# A minibinder on the helical face of an Uhrbacteria bundle protein

The surface covered by the binder was a mostly helical face of a four helix bundle protein from Candidatus Uhrbacteria. Leucines and valines ran along its middle, bordered by aromatic and charged side chains.

Target sequence: MVNYQQPYCSSLVWQKADKFLLEVYQLTASFPKEELYGVTSQFRRAALSVVLNVVEGKARGSQKEFLRFLFIARASLSECAYLLEFSFKVGYINQEAYNKLEFSRRNTSYFLQQAINGITNPKELPNKL

Starting binder, 63 residues: DEREELIRFVKRAIRRFKRAVRYFKQQQIEQGDFDDEELNGLIALSKRYVRLLTEILRELEAA

Co-folded model of the target and the binder:
Amino acid sequence: MVNYQQPYCSSLVWQKADKFLLEVYQLTASFPKEELYGVTSQFRRAALSVVLNVVEGKARGSQKEFLRFLFIARASLSECAYLLEFSFKVGYINQEAYNKLEFSRRNTSYFLQQAINGITNPKELPNKL
Amino acid sequence: DEREELIRFVKRAIRRFKRAVRYFKQQQIEQGDFDDEELNGLIALSKRYVRLLTEILRELEAA
């Protein structure tokens, strides 16, 4: 058996995004109340947008549409990186919380990029001749 | 305002997840495969978000 496994599929992306969203909700629950419609809601919206766009892209039924939604999800995940860094710099979270969330965000980003690459950089050898 | 923008976003997200559930269920029917773990997972996750976002929306509108 040459092939061990092939689990790097889009299913891992939405699972990782779902986990990350839960962690964002838990993290932001302790943010100051004056941020409820500021950083708290922006962070939660951005994290939800990652999940939503991956799922909706799958539901559009074409790889071209899926790719478009994955790019939107990637932009939302980048917004999360900014909001996480901002939250750390203003003192809402400590270094340990920052590192844990950033690891989860990067893990989600990795699988998101693998899904994108699978569409934009198909195997070089033609598999249908 | 920011609260109203969040309400609009949540309402749209609910509709988008509901539409995704319909699409994935139709795919199960067309494929004749109700044991596809990925489709089942996507349906379950989407239904869960519909429930959670609906509750969040009620709280936002009551505030």

Every structure here was computed, and each change in binding reflects how a prediction model rated the interface, with nothing measured. Each mutant was made from, and compared with, the current lead, meaning the best design so far. Substitutions, always in the binder, were carried forward only where stated.

## Across the target face, from Tyr37 to Ala59

Phe9 to Tyr with Arg19 to Lys left predicted binding about the same. Tyr9 lay against target Arg45 and Leu48 as phenylalanine had. Lys19 gave up a salt bridge to target Glu56 but also escaped the like charge of target Arg60, effects that may have offset each other.

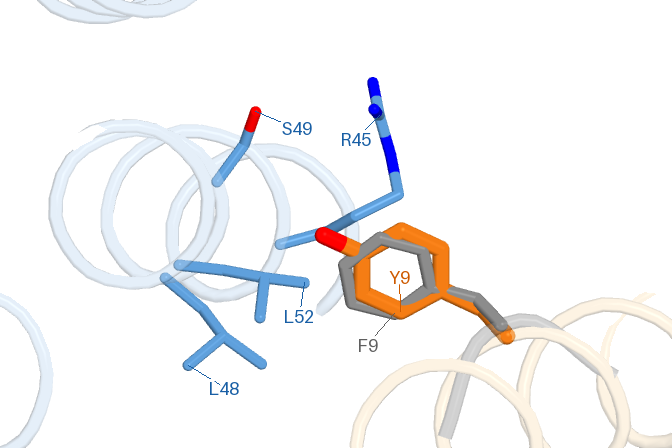
Phe9 to Tyr, with the old side chain in gray, the new one in orange, and target Arg45, Leu48, Ser49 and Leu52 in blue. These views use one predicted model apiece and draw its polar contacts as dashes; the discussion ignores those that don't recur across predictions.

The mutant combining Ala20 to Tyr and Leu45 to Tyr was predicted to bind far worse. Ala20 had only grazed target Val55 and Ala59, while Leu45 had rested on target Trp14 and Asp18. The rings may have been too bulky, but the mutant could not be placed reliably enough to tell.

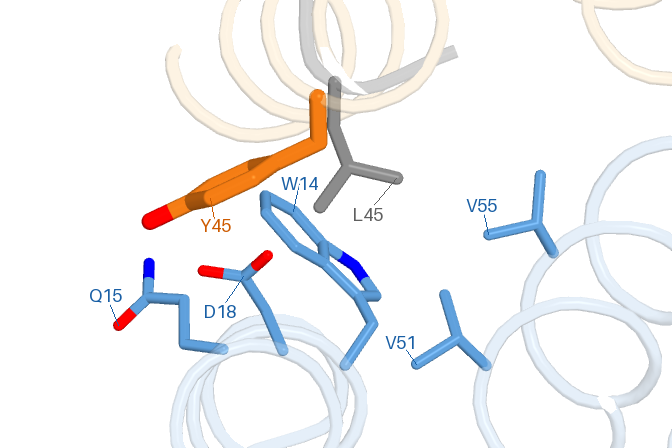
Leu45 to Tyr, shown with target Trp14, Asp18, Val51 and Val55.

Arg3 to Leu and Glu38 to Tyr were together expected to hurt badly. Leu3 stayed against target Tyr37. Glu38 had hydrogen-bonded to the target's Ser11 backbone, touched its Trp14 and formed a salt bridge with its Lys58. Tyr38 merely leaned on target Ser10, Ser11 and Lys58, making the lost polar interactions a likely cost.

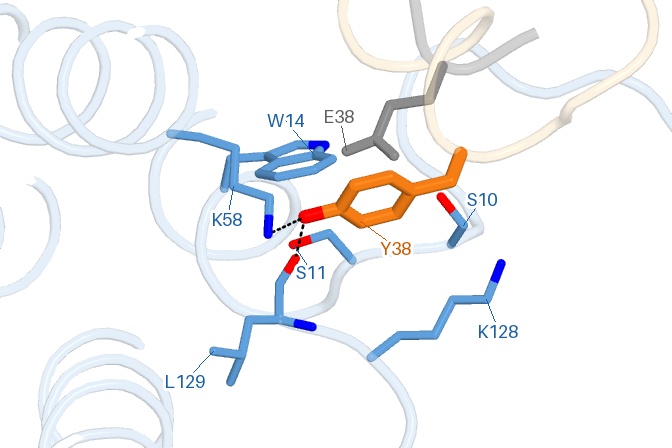
Glu38 to Tyr beside target Ser10, Ser11, Trp14 and Lys58.

With Arg3 to Tyr and Tyr23 to Phe, the design was predicted to bind worse. Position 3 still met target Tyr37, and position 23 still met target Ala59. A charge and a hydroxyl had gone from those respective sites, but the contacts did not explain the decline.

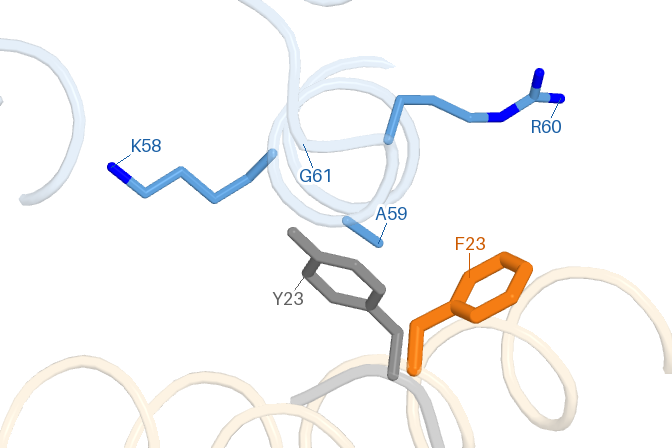
Tyr23 to Phe near target Lys58, Ala59, Arg60 and Gly61.

## Around target Leu48 and the rims of the site

Phe9 to Trp with Ile56 to Glu was predicted to bind better, and this mutant became the current lead. Trp9 offered a broader ring to target Arg45 and Leu48. Binder Glu56 hydrogen-bonded to target Tyr25, which isoleucine had scarcely reached, and binder Leu42 gained contact with target Lys58. Either substitution could have supplied the benefit.

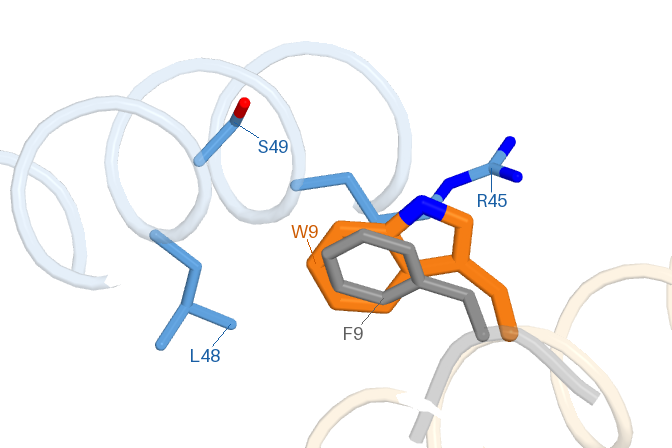
Phe9 to Trp alongside target Arg45, Leu48 and Ser49.

Gln27 to Met and Asp35 to Glu were expected to make little difference. Neither position, in the first helix and the loop respectively, held a steady target contact before or after. Elsewhere, binder Tyr49 reached target Leu22 and binder Leu52 reached target Tyr25, without evident benefit.

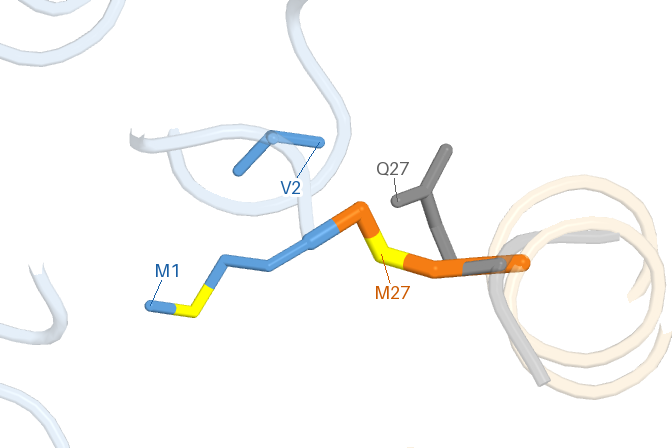
Gln27 to Met, drawn with target Met1 and Val2.

After Glu5 to Gln and Phe24 to Leu, predicted binding held level. Position 5 lost a marginal touch on target Arg45. Leu24 kept target Ala59 but let go of Val55 and Lys58, while binder Gln27 gained a hydrogen bond to the Ala59 backbone, possibly compensating.

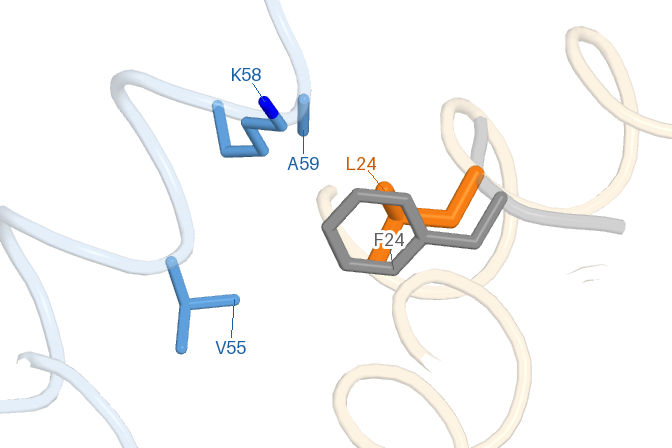
Phe24 to Leu beside target Val55, Lys58 and Ala59.

The mutant carrying Glu2 to His and Leu53 to Ile was predicted to bind about as well as the current lead. His2 turned a glancing approach to target Tyr37 into contact and a backbone hydrogen bond, and Ile53 preserved the nonpolar contact with target Leu48. Hydrogen bonds near the binder's tip may add little because water competes for them.

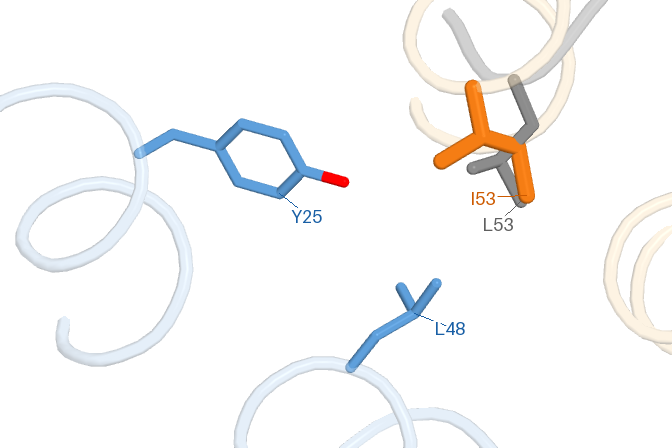
Leu53 to Ile with target Tyr25 and Leu48.

Ala20 to Leu with Glu56 to Phe was expected neither to help nor to hurt. Leu20 reached target Val55 and Glu56, where alanine had made little contact. Phe56 traded the hydrogen bond to target Tyr25 for contact with target Ser41 and Arg44, and binder Arg16 lost its hydrogen bond to target Asn53. Gains and losses may have balanced.

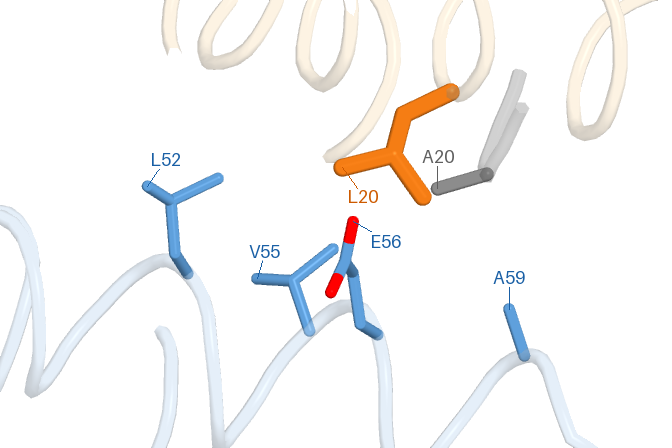
Ala20 to Leu among target Leu52, Val55, Glu56 and Ala59.

## The flanks at target Trp14 and Glu56

Arg19 to Met and Leu42 to Met brought no clear change in predicted binding. Met42, nonpolar like leucine, kept the contacts with target Trp14 and Lys58. Met19 dropped the salt bridge to target Glu56, again suggesting that this bridge was dispensable.

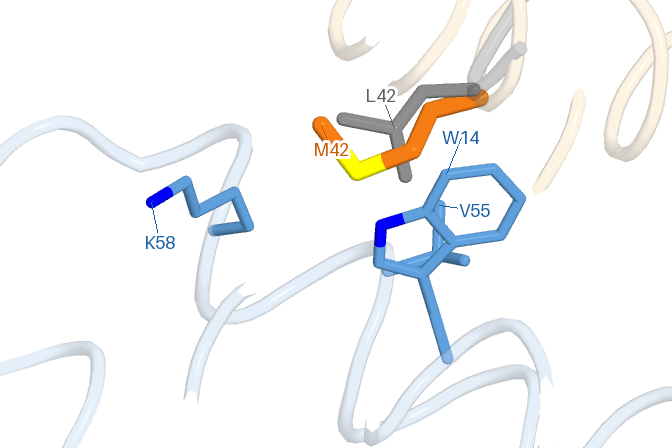
Leu42 to Met near target Trp14, Val55 and Lys58.

Pairing Glu5 to Arg with Ala13 to Met was expected to hurt. Met13 reached target Leu48 and Leu52, where alanine had only brushed the latter, but binder Leu6 lost contact with target Ser41. Arg5 found no steady partner. The methionine may have propped the helix away, or the reversed charge may have been unwelcome near target Arg45.

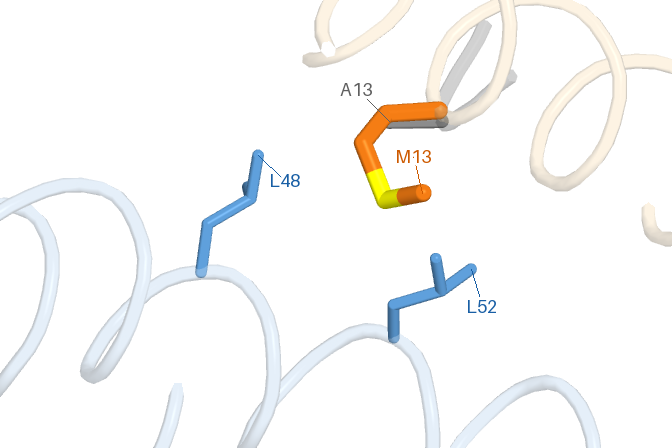
Ala13 to Met beside target Leu48 and Leu52.

Tyr23 to Phe with Leu45 to Arg was predicted to bind worse. Phe23 retained target Ala59, while Arg45 stayed on target Trp14 and formed a salt bridge with Asp18. Binder Glu38, however, no longer nestled against target Ser11. Partly burying a charge may have been costly, although Phe23 had also appeared in an earlier setback.

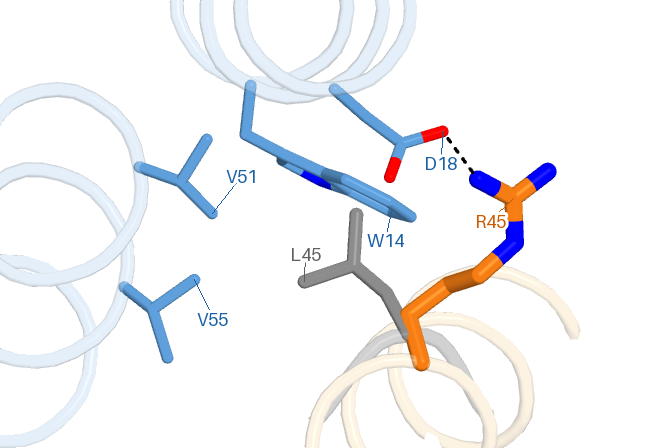
Leu45 to Arg with target Trp14, Asp18, Val51 and Val55.

For Arg16 to Lys with Ala20 to Lys, the prediction was far worse binding. Lys16 still touched target Leu52 but lost arginine's hydrogen bond to Asn53 and salt bridge to Glu56. Lys20 formed its own bridge to target Glu56, while that from binder Arg19 disappeared. A nearby positive charge apparently could not replace arginine's branched head, which had engaged both partners at once.

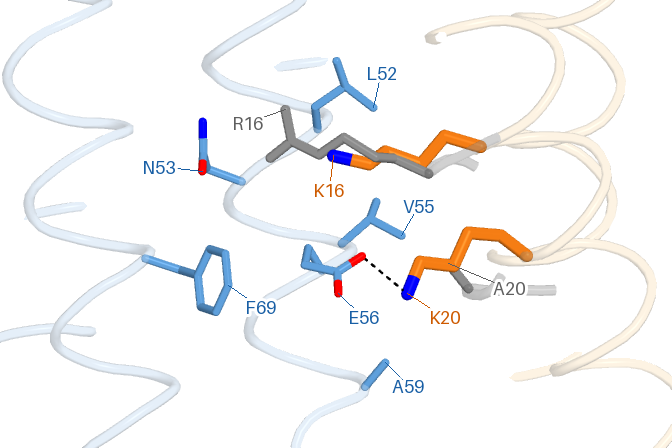
Arg16 to Lys and Ala20 to Lys, shown with target Leu52, Asn53, Val55 and Glu56.

Lys25 to Glu and Gly41 to Ala were expected to be roughly neutral. Position 25 had no steady target contact with either charge. The methyl of Ala41 met target Trp14, which glycine had hardly touched, and binder Arg19 lost its salt bridge.

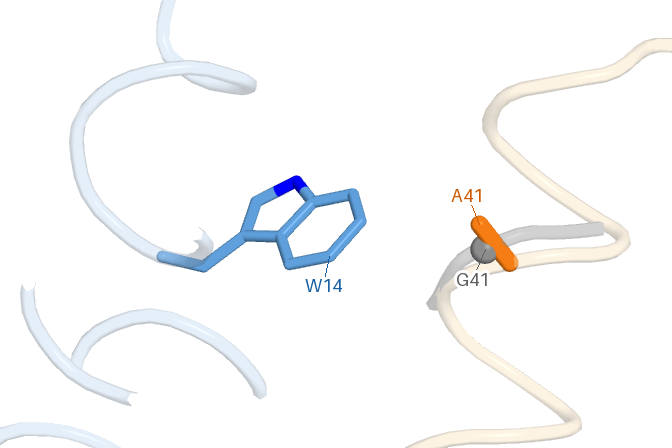
Gly41 to Ala next to target Trp14.

## The nonpolar strip at target Leu21, Val51 and Val55

Glu37 to Pro with Tyr49 to Leu was expected to help, and both substitutions joined the current lead. Leu49 kept target Leu21 and Val51 but gave up tyrosine's contact with Leu48 and hydrogen bond to Asp18. Binder Leu45 now reached target Val51, and binder Leu52 and Glu56 settled against target Tyr25. The smaller side chain may have let the second helix sit closer. Position 37 remained off the target, but proline could have stabilized the start of that helix.

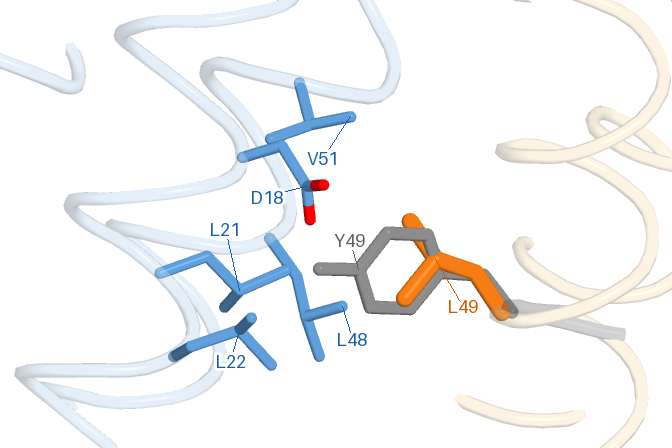
Tyr49 to Leu among target Asp18, Leu21, Leu22, Leu48 and Val51.

The mutant with Arg16 to Met and Phe24 to Tyr was predicted to bind worse. Met16 still lay along target Leu52 and Glu56 but lacked arginine's hydrogen bond and salt bridge, plausibly the main cost. Tyr24 hydrogen-bonded to the target backbone at Val55 and Ala59, while losing the ring's close fit against Val55 and Lys58.

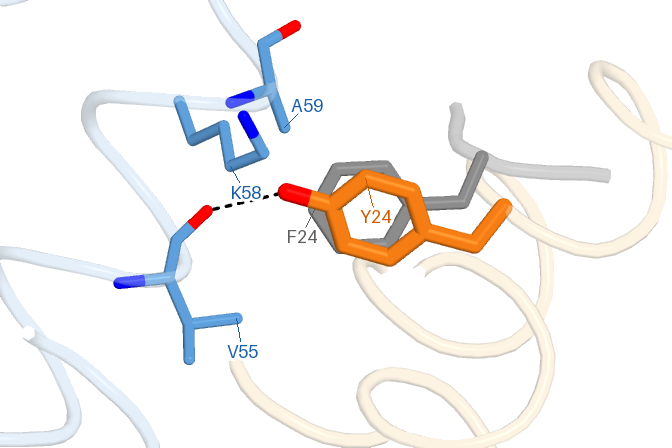
Phe24 to Tyr near target Val55, Lys58 and Ala59.

Phe24 to Trp combined with Leu45 to Tyr was expected to hurt severely. Trp24 lost contact with target Lys58. Tyr45 added contact with target Val55 and a hydrogen bond to Asp18, but binder Glu38 came away from target Trp14 and binder Leu49 from target Val51. The larger rings may have displaced their neighbors.

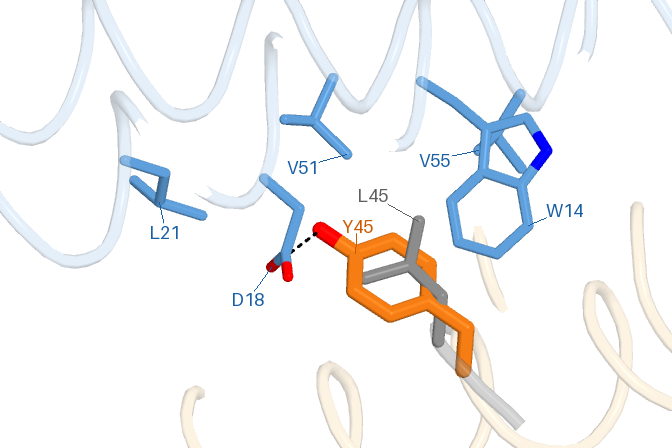
Leu45 to Tyr beside target Trp14, Asp18, Leu21, Val51 and Val55.

With Leu42 to Ile and Leu52 to Met, predicted binding was essentially unchanged. Ile42 kept target Trp14 and Lys58 and added Val55, Met52 stayed on target Tyr25, and binder Leu45 lost target Val51. Both sites seemed to accept similar nonpolar side chains.

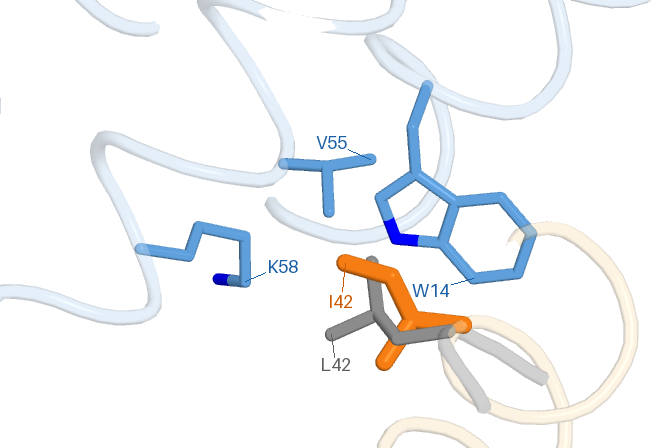
Leu42 to Ile with target Trp14, Val55 and Lys58.

## The interface as a whole

The best design overall carried Phe9 to Trp, Glu37 to Pro, Tyr49 to Leu and Ile56 to Glu. It was predicted to bind better than the starting binder, with a confidently modelled interface.

Final sequence: DEREELIRWVKRAIRRFKRAVRYFKQQQIEQGDFDDPELNGLIALSKRLVRLLTEELRELEAA

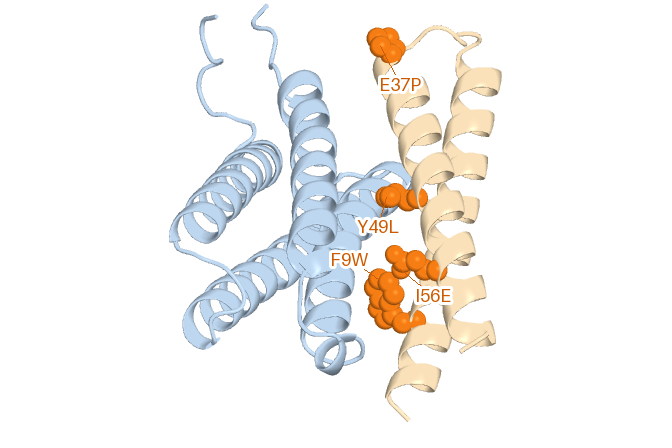
The final complex, with the target in pale blue, the binder in pale orange and the side chains that differ from the start as orange spheres.

The predictions favored a nonpolar center, with binder Trp9, Phe17, Leu49 and Leu53 covering the target's leucines and valines, and aliphatic residues at binder positions 42 and 45 against target Trp14. Around it they favored binder Arg16 engaging target Asn53 and Glu56, binder Glu38 engaging target Trp14 and Lys58, and binder Tyr23 at target Ala59. Binder Glu56 suited target Tyr25 but appeared replaceable. Binder Phe17 was never varied, nor was Arg48, which paired with target Asp18.

Because substitutions came in pairs, these preferences remain inferences. Binder position 19 tolerated losing its salt bridge, and positions 42, 52 and 53 accepted similar nonpolar residues. The predictions favored keeping binder Arg3, Arg16, Tyr23 and Glu38, a small residue at 13, alanine or leucine at 20, and phenylalanine or leucine at 24. They argued against tyrosine or arginine at 45, even where either added a polar contact.